A binder for this site on the NadR/Ttd14 AAA domain-containing protein from Chloroflexota faces a mixed chemical surface. A strand runs beside a helix, and greasy side chains lie among amides and charges. Covering the greasy parts is generally favorable, but polar groups that lose their water need new partners.

The target sequence: MSPGFNYSVRGGFLADKLPLIKVVGVSASGKSTLVTALRAAGYNARPVSQEHSEVPELWKRFGFPRVLIYLDNNLEAQRERRPDVTWDEENLVNERHRLRDAQKNADLRINSAQLTAEQVLELVLAYLRSHNVRCASAPLAPLPRTGSAHSNTDQDNGMNG

The starting design, an 87-residue helical minibinder: NEPKAIIDEYLAEIKKLEAKYVEAIKNAKSESEIKAAGEEFLALGEKLLNSKGKKLSAKDKEKLEQAFLNSKQMVKLAIIKAEKALQ

Predicted starting complex, target first:
Amino acid sequence: MSPGFNYSVRGGFLADKLPLIKVVGVSASGKSTLVTALRAAGYNARPVSQEHSEVPELWKRFGFPRVLIYLDNNLEAQRERRPDVTWDEENLVNERHRLRDAQKNADLRINSAQLTAEQVLELVLAYLRSHNVRCASAPLAPLPRTGSAHSNTDQDNGMNG
Amino acid sequence: NEPKAIIDEYLAEIKKLEAKYVEAIKNAKSESEIKAAGEEFLALGEKLLNSKGKKLSAKDKEKLEQAFLNSKQMVKLAIIKAEKALQ
Repeated sequence: MSPGFNYSVRGGFLADKLPLIKVVGVSASGKSTLVTALRAAGYNARPVSQEHSEVPELWKRFGFPRVLIYLDNNLEAQRERRPDVTWDEENLVNERHRLRDAQKNADLRINSAQLTAEQVLELVLAYLRSHNVRCASAPLAPLPRTGSAHSNTDQDNGMNG
Repeated sequence: NEPKAIIDEYLAEIKKLEAKYVEAIKNAKSESEIKAAGEEFLALGEKLLNSKGKKLSAKDKEKLEQAFLNSKQMVKLAIIKAEKALQ
């Protein structure tokens, strides 16, 4: 870097240095809940609708994450607890297939099926701190709900049933 | 229904190991004791997974792997708490 060019002095550059955290997982795995909590704690976390994408490496697009978190939601436990819900086996197979690359490359894999949202957050926060992932000193703004008419990138995240 | 019996037995055994090592970690007096307890849990859990999983289909073995992952998460939560308590 030559003298006179230091991105840290450009005002907005420091905000761009917050490490990107991406959260992926099967439908109803708690991605939105975790992202909301992480952003409230000052972390630059975003969900990625990898389970709905025919692009295997969607999780890499629009910013390569410093940390990739994979939330599994023990589907067999869901079927046991919600027999009144019609779970489409073909859709599950497709979601898991779309998630295989992200799962293989995840920095942290959490099975959220038997954990509270608070326990999931505790595991993630401990991981981020132990790996020196920087966060803001104040909460980040919540992200728009998936399926917003303004942005349809995550409109069929499965959380809206 | 031998596969179900194997799975149920593993679920019970891994939870028993989890409880034992969560308690050991709570009582640990040093970082090295915490690490040793965590490593012992992982080794015993993997040994049990391999032993019980040999006779299972890949699908049924996944159930064991998921139970092991869940217990690993609980042991990690205990380790995090214990390390903080030592500082």

All structures and binding effects here are computed, with a model scoring each interface, and none is measured. Each candidate is built on the best design so far, called the parent sequence.

## Histidine at 77

What does L to H at position 77, on the binder's third helix, do? The candidate scores far below the parent sequence. Leucine rests against the target's Q119, E122 and L123, whereas the histidine version cannot be placed reliably. A polar ring may be a poor partner for L123.

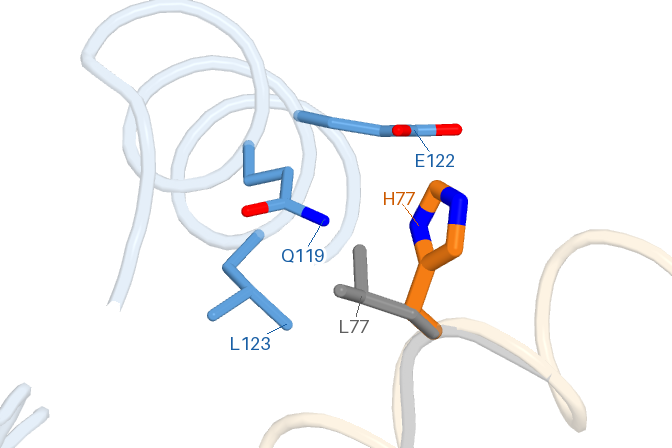
L to H at 77, overlaid on the parent's pose, with the old side chain gray, the new one orange and target residues Q119, E122 and L123 blue. In every panel, a dashed line is a polar contact in that particular model; the text goes by what most predictions agree on, which may be fewer bonds.

## Tryptophan at 77

How does L to W at position 77 fare? It lands far below the parent sequence, with no dependable bound arrangement. Tryptophan offers plenty of nonpolar surface, but may be too bulky for leucine's place against the target helix.

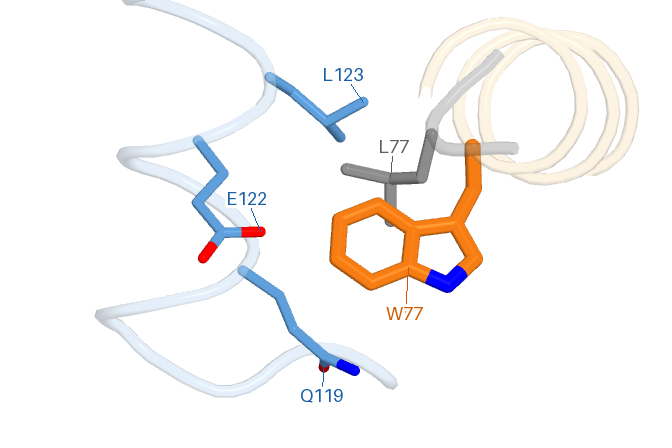
L to W at 77, beside target Q119, E122 and L123.

## Glutamate at 77

What about L to E at position 77? This also scores far below the parent sequence. Its contacts are uncertain, but an acid in leucine's place would sit near the target's E122, where repulsion is plausible.

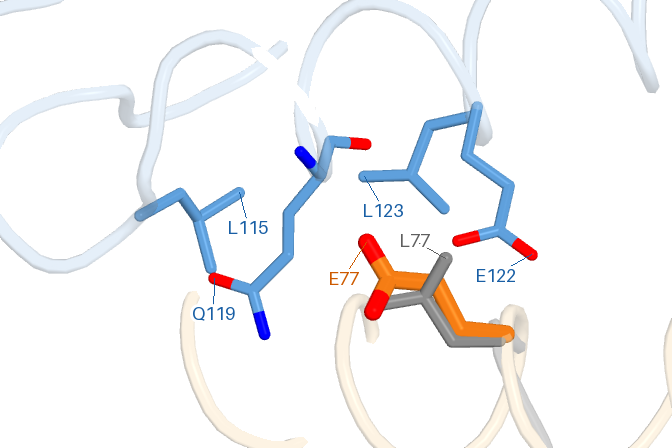
L to E at 77, overlaid on the parent's pose near target Q119, E122 and L123.

## Methionine at 77

Where does L to M at position 77 land? Below the parent sequence, though by less than the earlier swaps. Flexible, nonpolar methionine may imitate leucine better, yet the binder's placement remains doubtful. L77 stays.

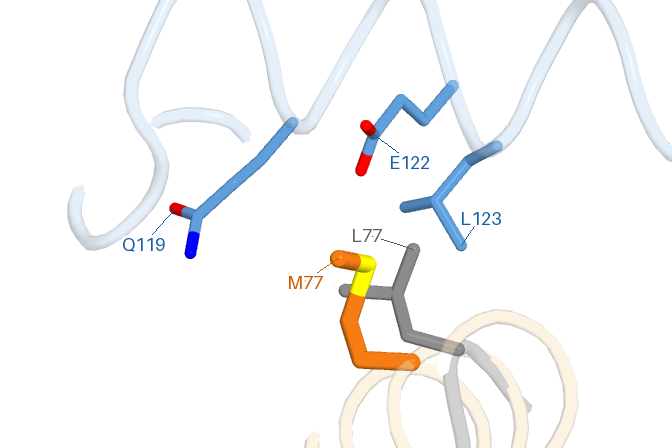
L to M at 77, with target Q119, E122 and L123.

## Phenylalanine at 52

What follows from K to F at position 52, on the second helix? The candidate scores above the parent sequence and replaces it. Neither residue keeps a steady hold on the target, so contacts do not explain the gain.

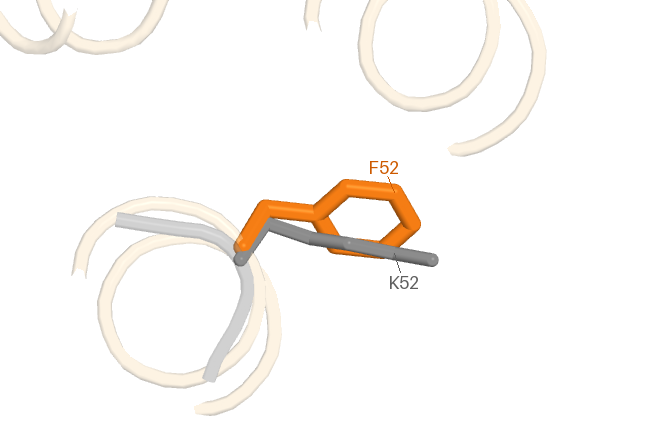
K to F at 52, with the old binder overlaid on the new pose and no target residue nearby.

## Positions 69, 73 and 74

How do L to K at position 69, Q to T at 73 and M to E at 74 work together? They score far below the parent sequence, leaving no trustworthy pose. In the parent, L69 grazes the target's R109 and N111, and M74 grazes its L115. Binder Q73 lies against I110, N111 and L123 and hydrogen bonds to the N111 backbone. Threonine may not reach that far, though either new charge could also hurt.

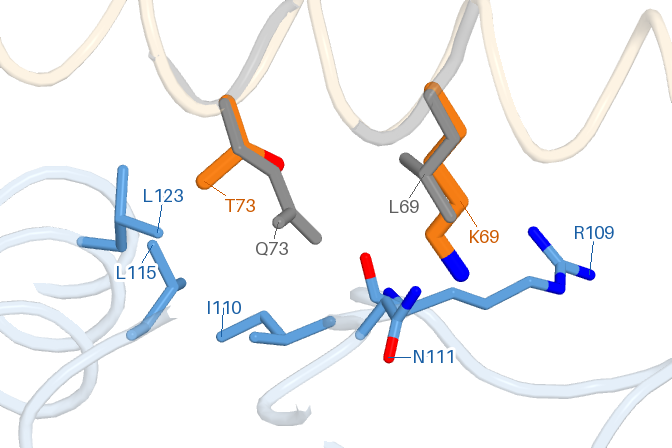
Q to T at 73 and L to K at 69, overlaid on the parent's pose near target R109, I110 and N111.

## Positions 70, 74 and 77

What comes of N to S at position 70, M to P at 74 and L to I at 77? The score falls far below the parent's, and the docking is unresolved. Serine may lose N70's hydrogen bond to target N111, proline tends to disrupt helices, and isoleucine reshapes the side chain facing target Q119 and L123. Their effects cannot be separated.

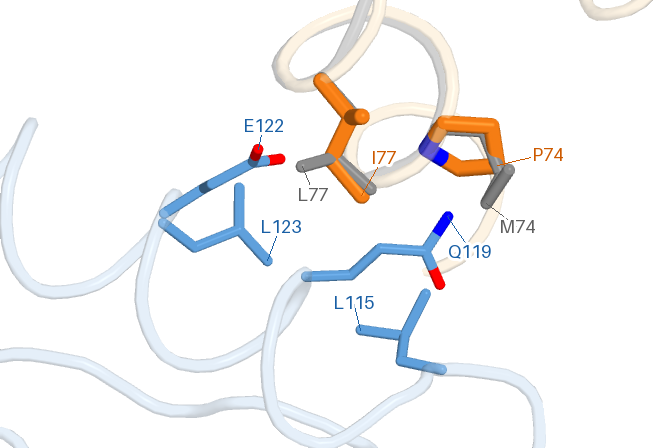
L to I at 77 and M to P at 74, near target L115, Q119 and L123.

## Positions 73, 74 and 80

What happens with Q to W at position 73, M to V at 74 and I to Y at 80? This candidate scores far below the parent sequence. The parent's I80 nestles against target L123 and A126. Large rings might crowd that surface and forfeit Q73's backbone bond, but no reliable pose confirms this.

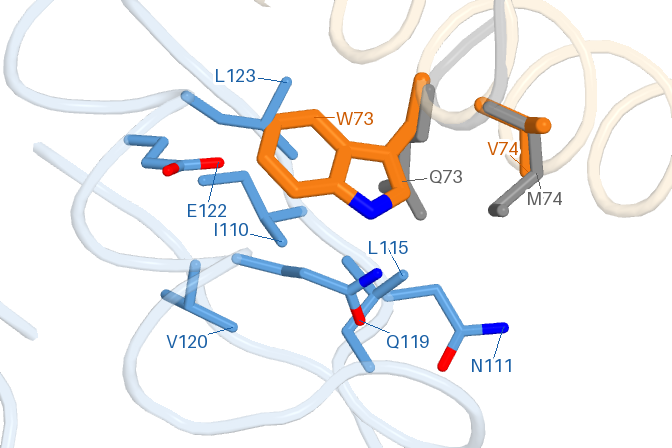
Q to W at 73 and M to V at 74, overlaid on the parent's pose near target N111, L115 and L123.

## Nonpolar residues at 73, 74 and 80

And Q to V at position 73, M to F at 74 and I to M at 80? Together they score far below the parent sequence, with uncertain placement. None of these side chains can replace glutamine's hydrogen bond to target N111, which is one possible cause.

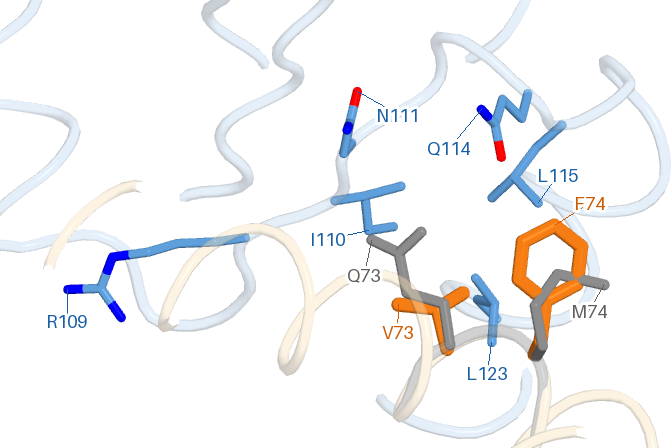
Q to V at 73 and M to F at 74, overlaid on the parent's pose near target I110, N111 and L115.

## Positions 69, 73 and 80

How do L to V at position 69, Q to N at 73 and I to Q at 80 fare? They come in far below the parent sequence, without a convincing complex. Asparagine keeps the amide but shortens its reach toward target N111, while glutamine at 80 brings polarity to target L123 and A126. Either could contribute.

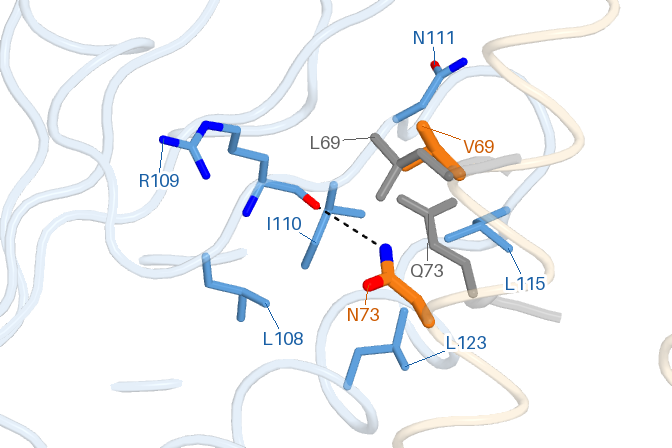
Q to N at 73 and L to V at 69, beside target R109, I110 and N111.

## Positions 70, 73 and 77

What is the effect of N to T at position 70, Q to S at 73 and L to N at 77? The candidate scores far below the parent sequence, and its contacts cannot be trusted. It alters both hydrogen bond partners of target N111 and the leucine against L123, so it may disturb strand and helix contacts at once.

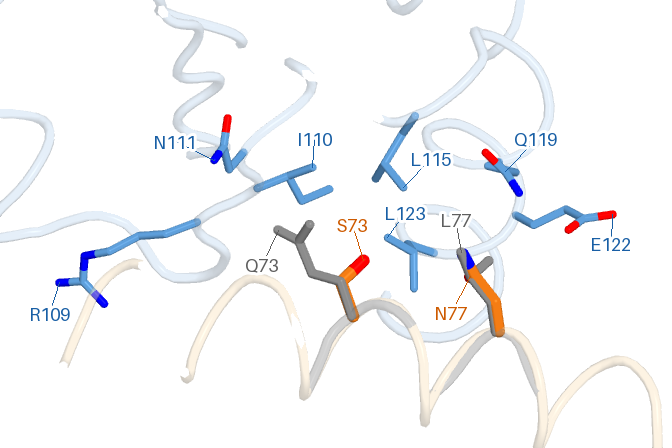
Q to S at 73 and L to N at 77, overlaid on the parent's pose near target N111, Q119 and L123.

## Valine at 73

What does Q to V at position 73 do alone? It scores far below the parent sequence, so this swap suffices to unsettle the predicted complex. Short, branched valine cannot make glutamine's bond to the target's N111 backbone, and probably fits I110 and L123 less well.

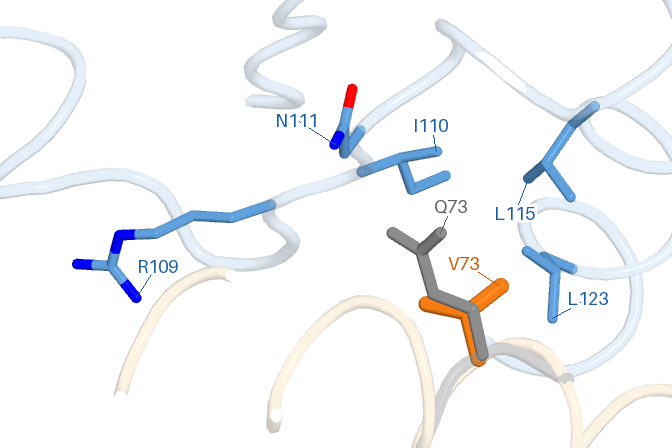
Q to V at 73, overlaid on the parent's pose near target I110, N111 and L123.

## Methionine at 76

How about K to M at position 76? This scores above the parent sequence and is carried forward alongside F52. Both side chains lean on target L123. Methionine has similar reach without the charge, which probably suits that greasy neighbor better.

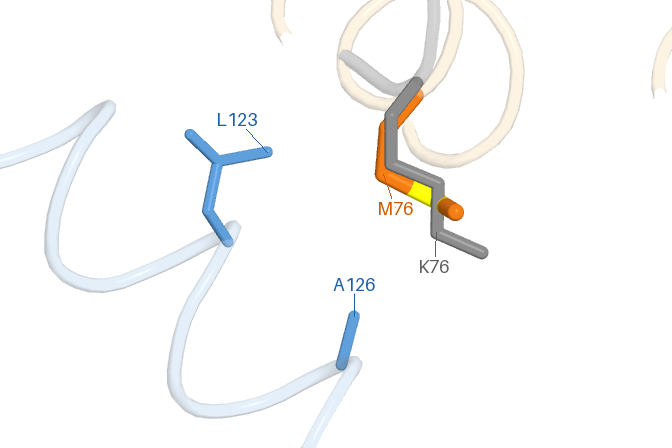
K to M at 76, beside target L123 and A126.

## Arginine at 5

What does A to R at position 5, on the first helix, change? The candidate scores about level with the parent sequence and is not kept. Neither residue consistently meets the target.

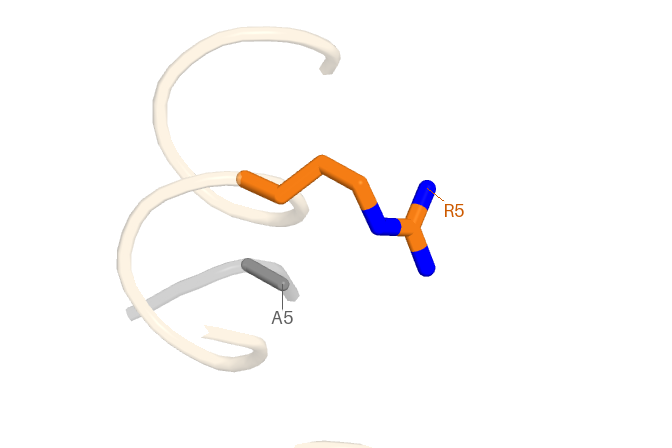
A to R at 5, with no target residue nearby.

## Lysine at 66

Where does Q to K at position 66 land? Roughly even with the parent sequence, which stays. Glutamine brushes target D72 and N111, while lysine sits near the target's similarly charged R96. That pairing has little apparent cost, perhaps because it lies at the interface's edge.

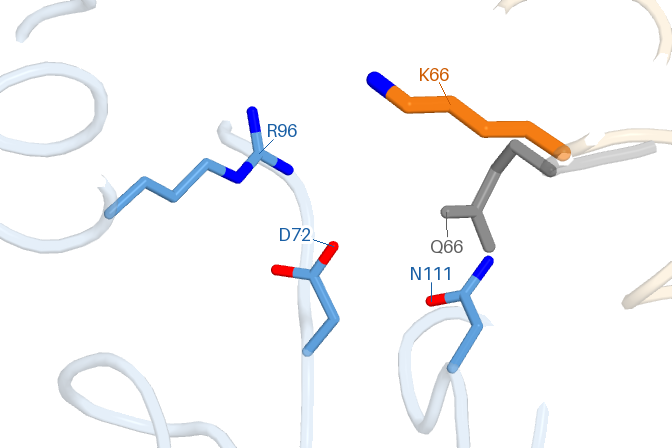
Q to K at 66, with target D72, R96 and N111.

## Positions 4, 50 and 51

What results from K to E at position 4, N to D at 50 and S to A at 51? The score is essentially unchanged, and the parent sequence remains. These positions on the first two helices have no lasting target contact before or after.

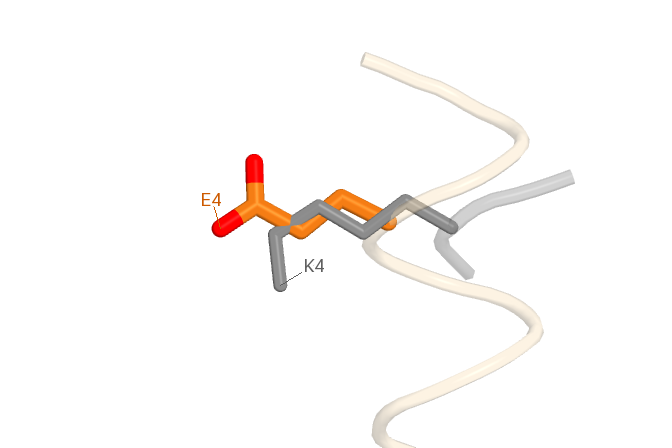
K to E at 4, with no target residue close enough to show.

## Positions 31, 66 and 84

How do E to H at position 31, Q to T at 66 and K to R at 84 fare? They score above the parent sequence, and all are kept. Position 31 makes no steady contact either way. T66 still skims target N111 but no longer D72. In the parent, K84 forms a salt bridge with target E122, and arginine preserves it. Its broader charged group may pair better, but no single swap can be credited.

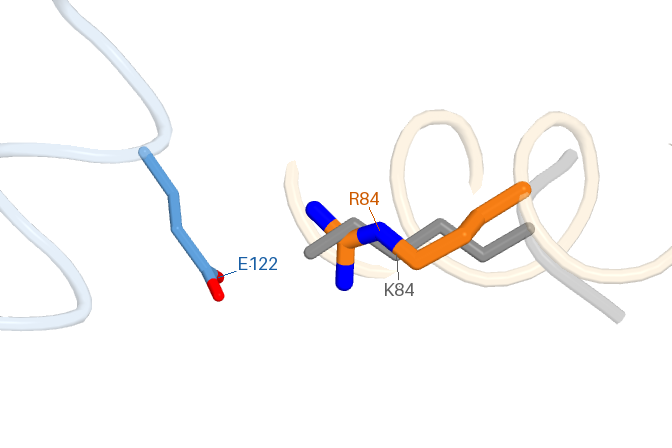
K to R at 84, beside target E122.

## Positions 73, 77 and 80

What about Q to E at position 73, L to E at 77 and I to V at 80? The candidate scores far below the new parent sequence and has no well-defined pose. All three original residues touch target L123. Acids may be costly to bury there, and glutamate lacks glutamine's hydrogen bond donor. Valine also offers less surface to target E122 and A126.

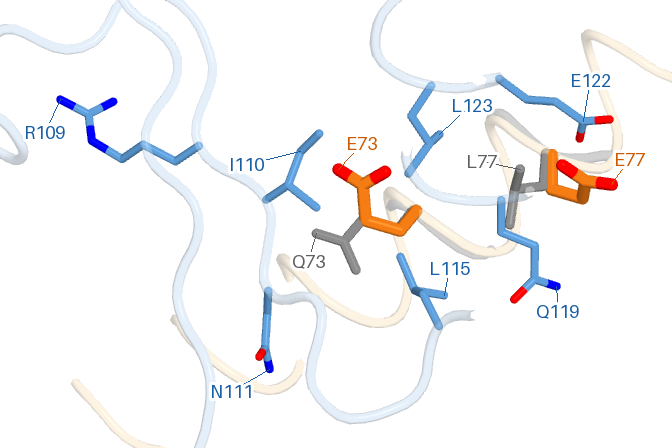
Q to E at 73 and L to E at 77, overlaid on the parent's pose near target N111, E122 and L123.

## What the target favors

The best design scores far above the start and carries H31, F52, T66, M76 and R84: NEPKAIIDEYLAEIKKLEAKYVEAIKNAKSHSEIKAAGEEFLALGEKLLNSFGKKLSAKDKEKLETAFLNSKQMVMLAIIKAERALQ

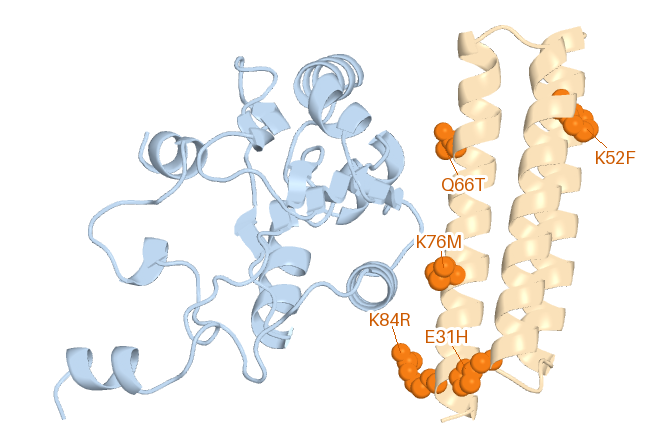
The final complex, with the target pale blue, the binder pale orange and the changed side chains as orange spheres.

The binder's third helix carries this confidently predicted interface. Toward the target strand, the predictions favor neutral amides: N70 hydrogen bonds to N111, and Q73 reaches that residue's backbone while lying against I110 and L123. The evidence is firmer for Q73, since N70 is never changed alone.

Around target L123, they favor nonpolar side chains: methionine at 76, leucine at 77 and isoleucine at 80, though 80 is only varied alongside other swaps. A positive residue at 84 complements target E122.

For predicted binding, the changes to avoid are removing the long amide at 73 and putting charge, polarity or a large ring at 77, where even methionine scores below leucine.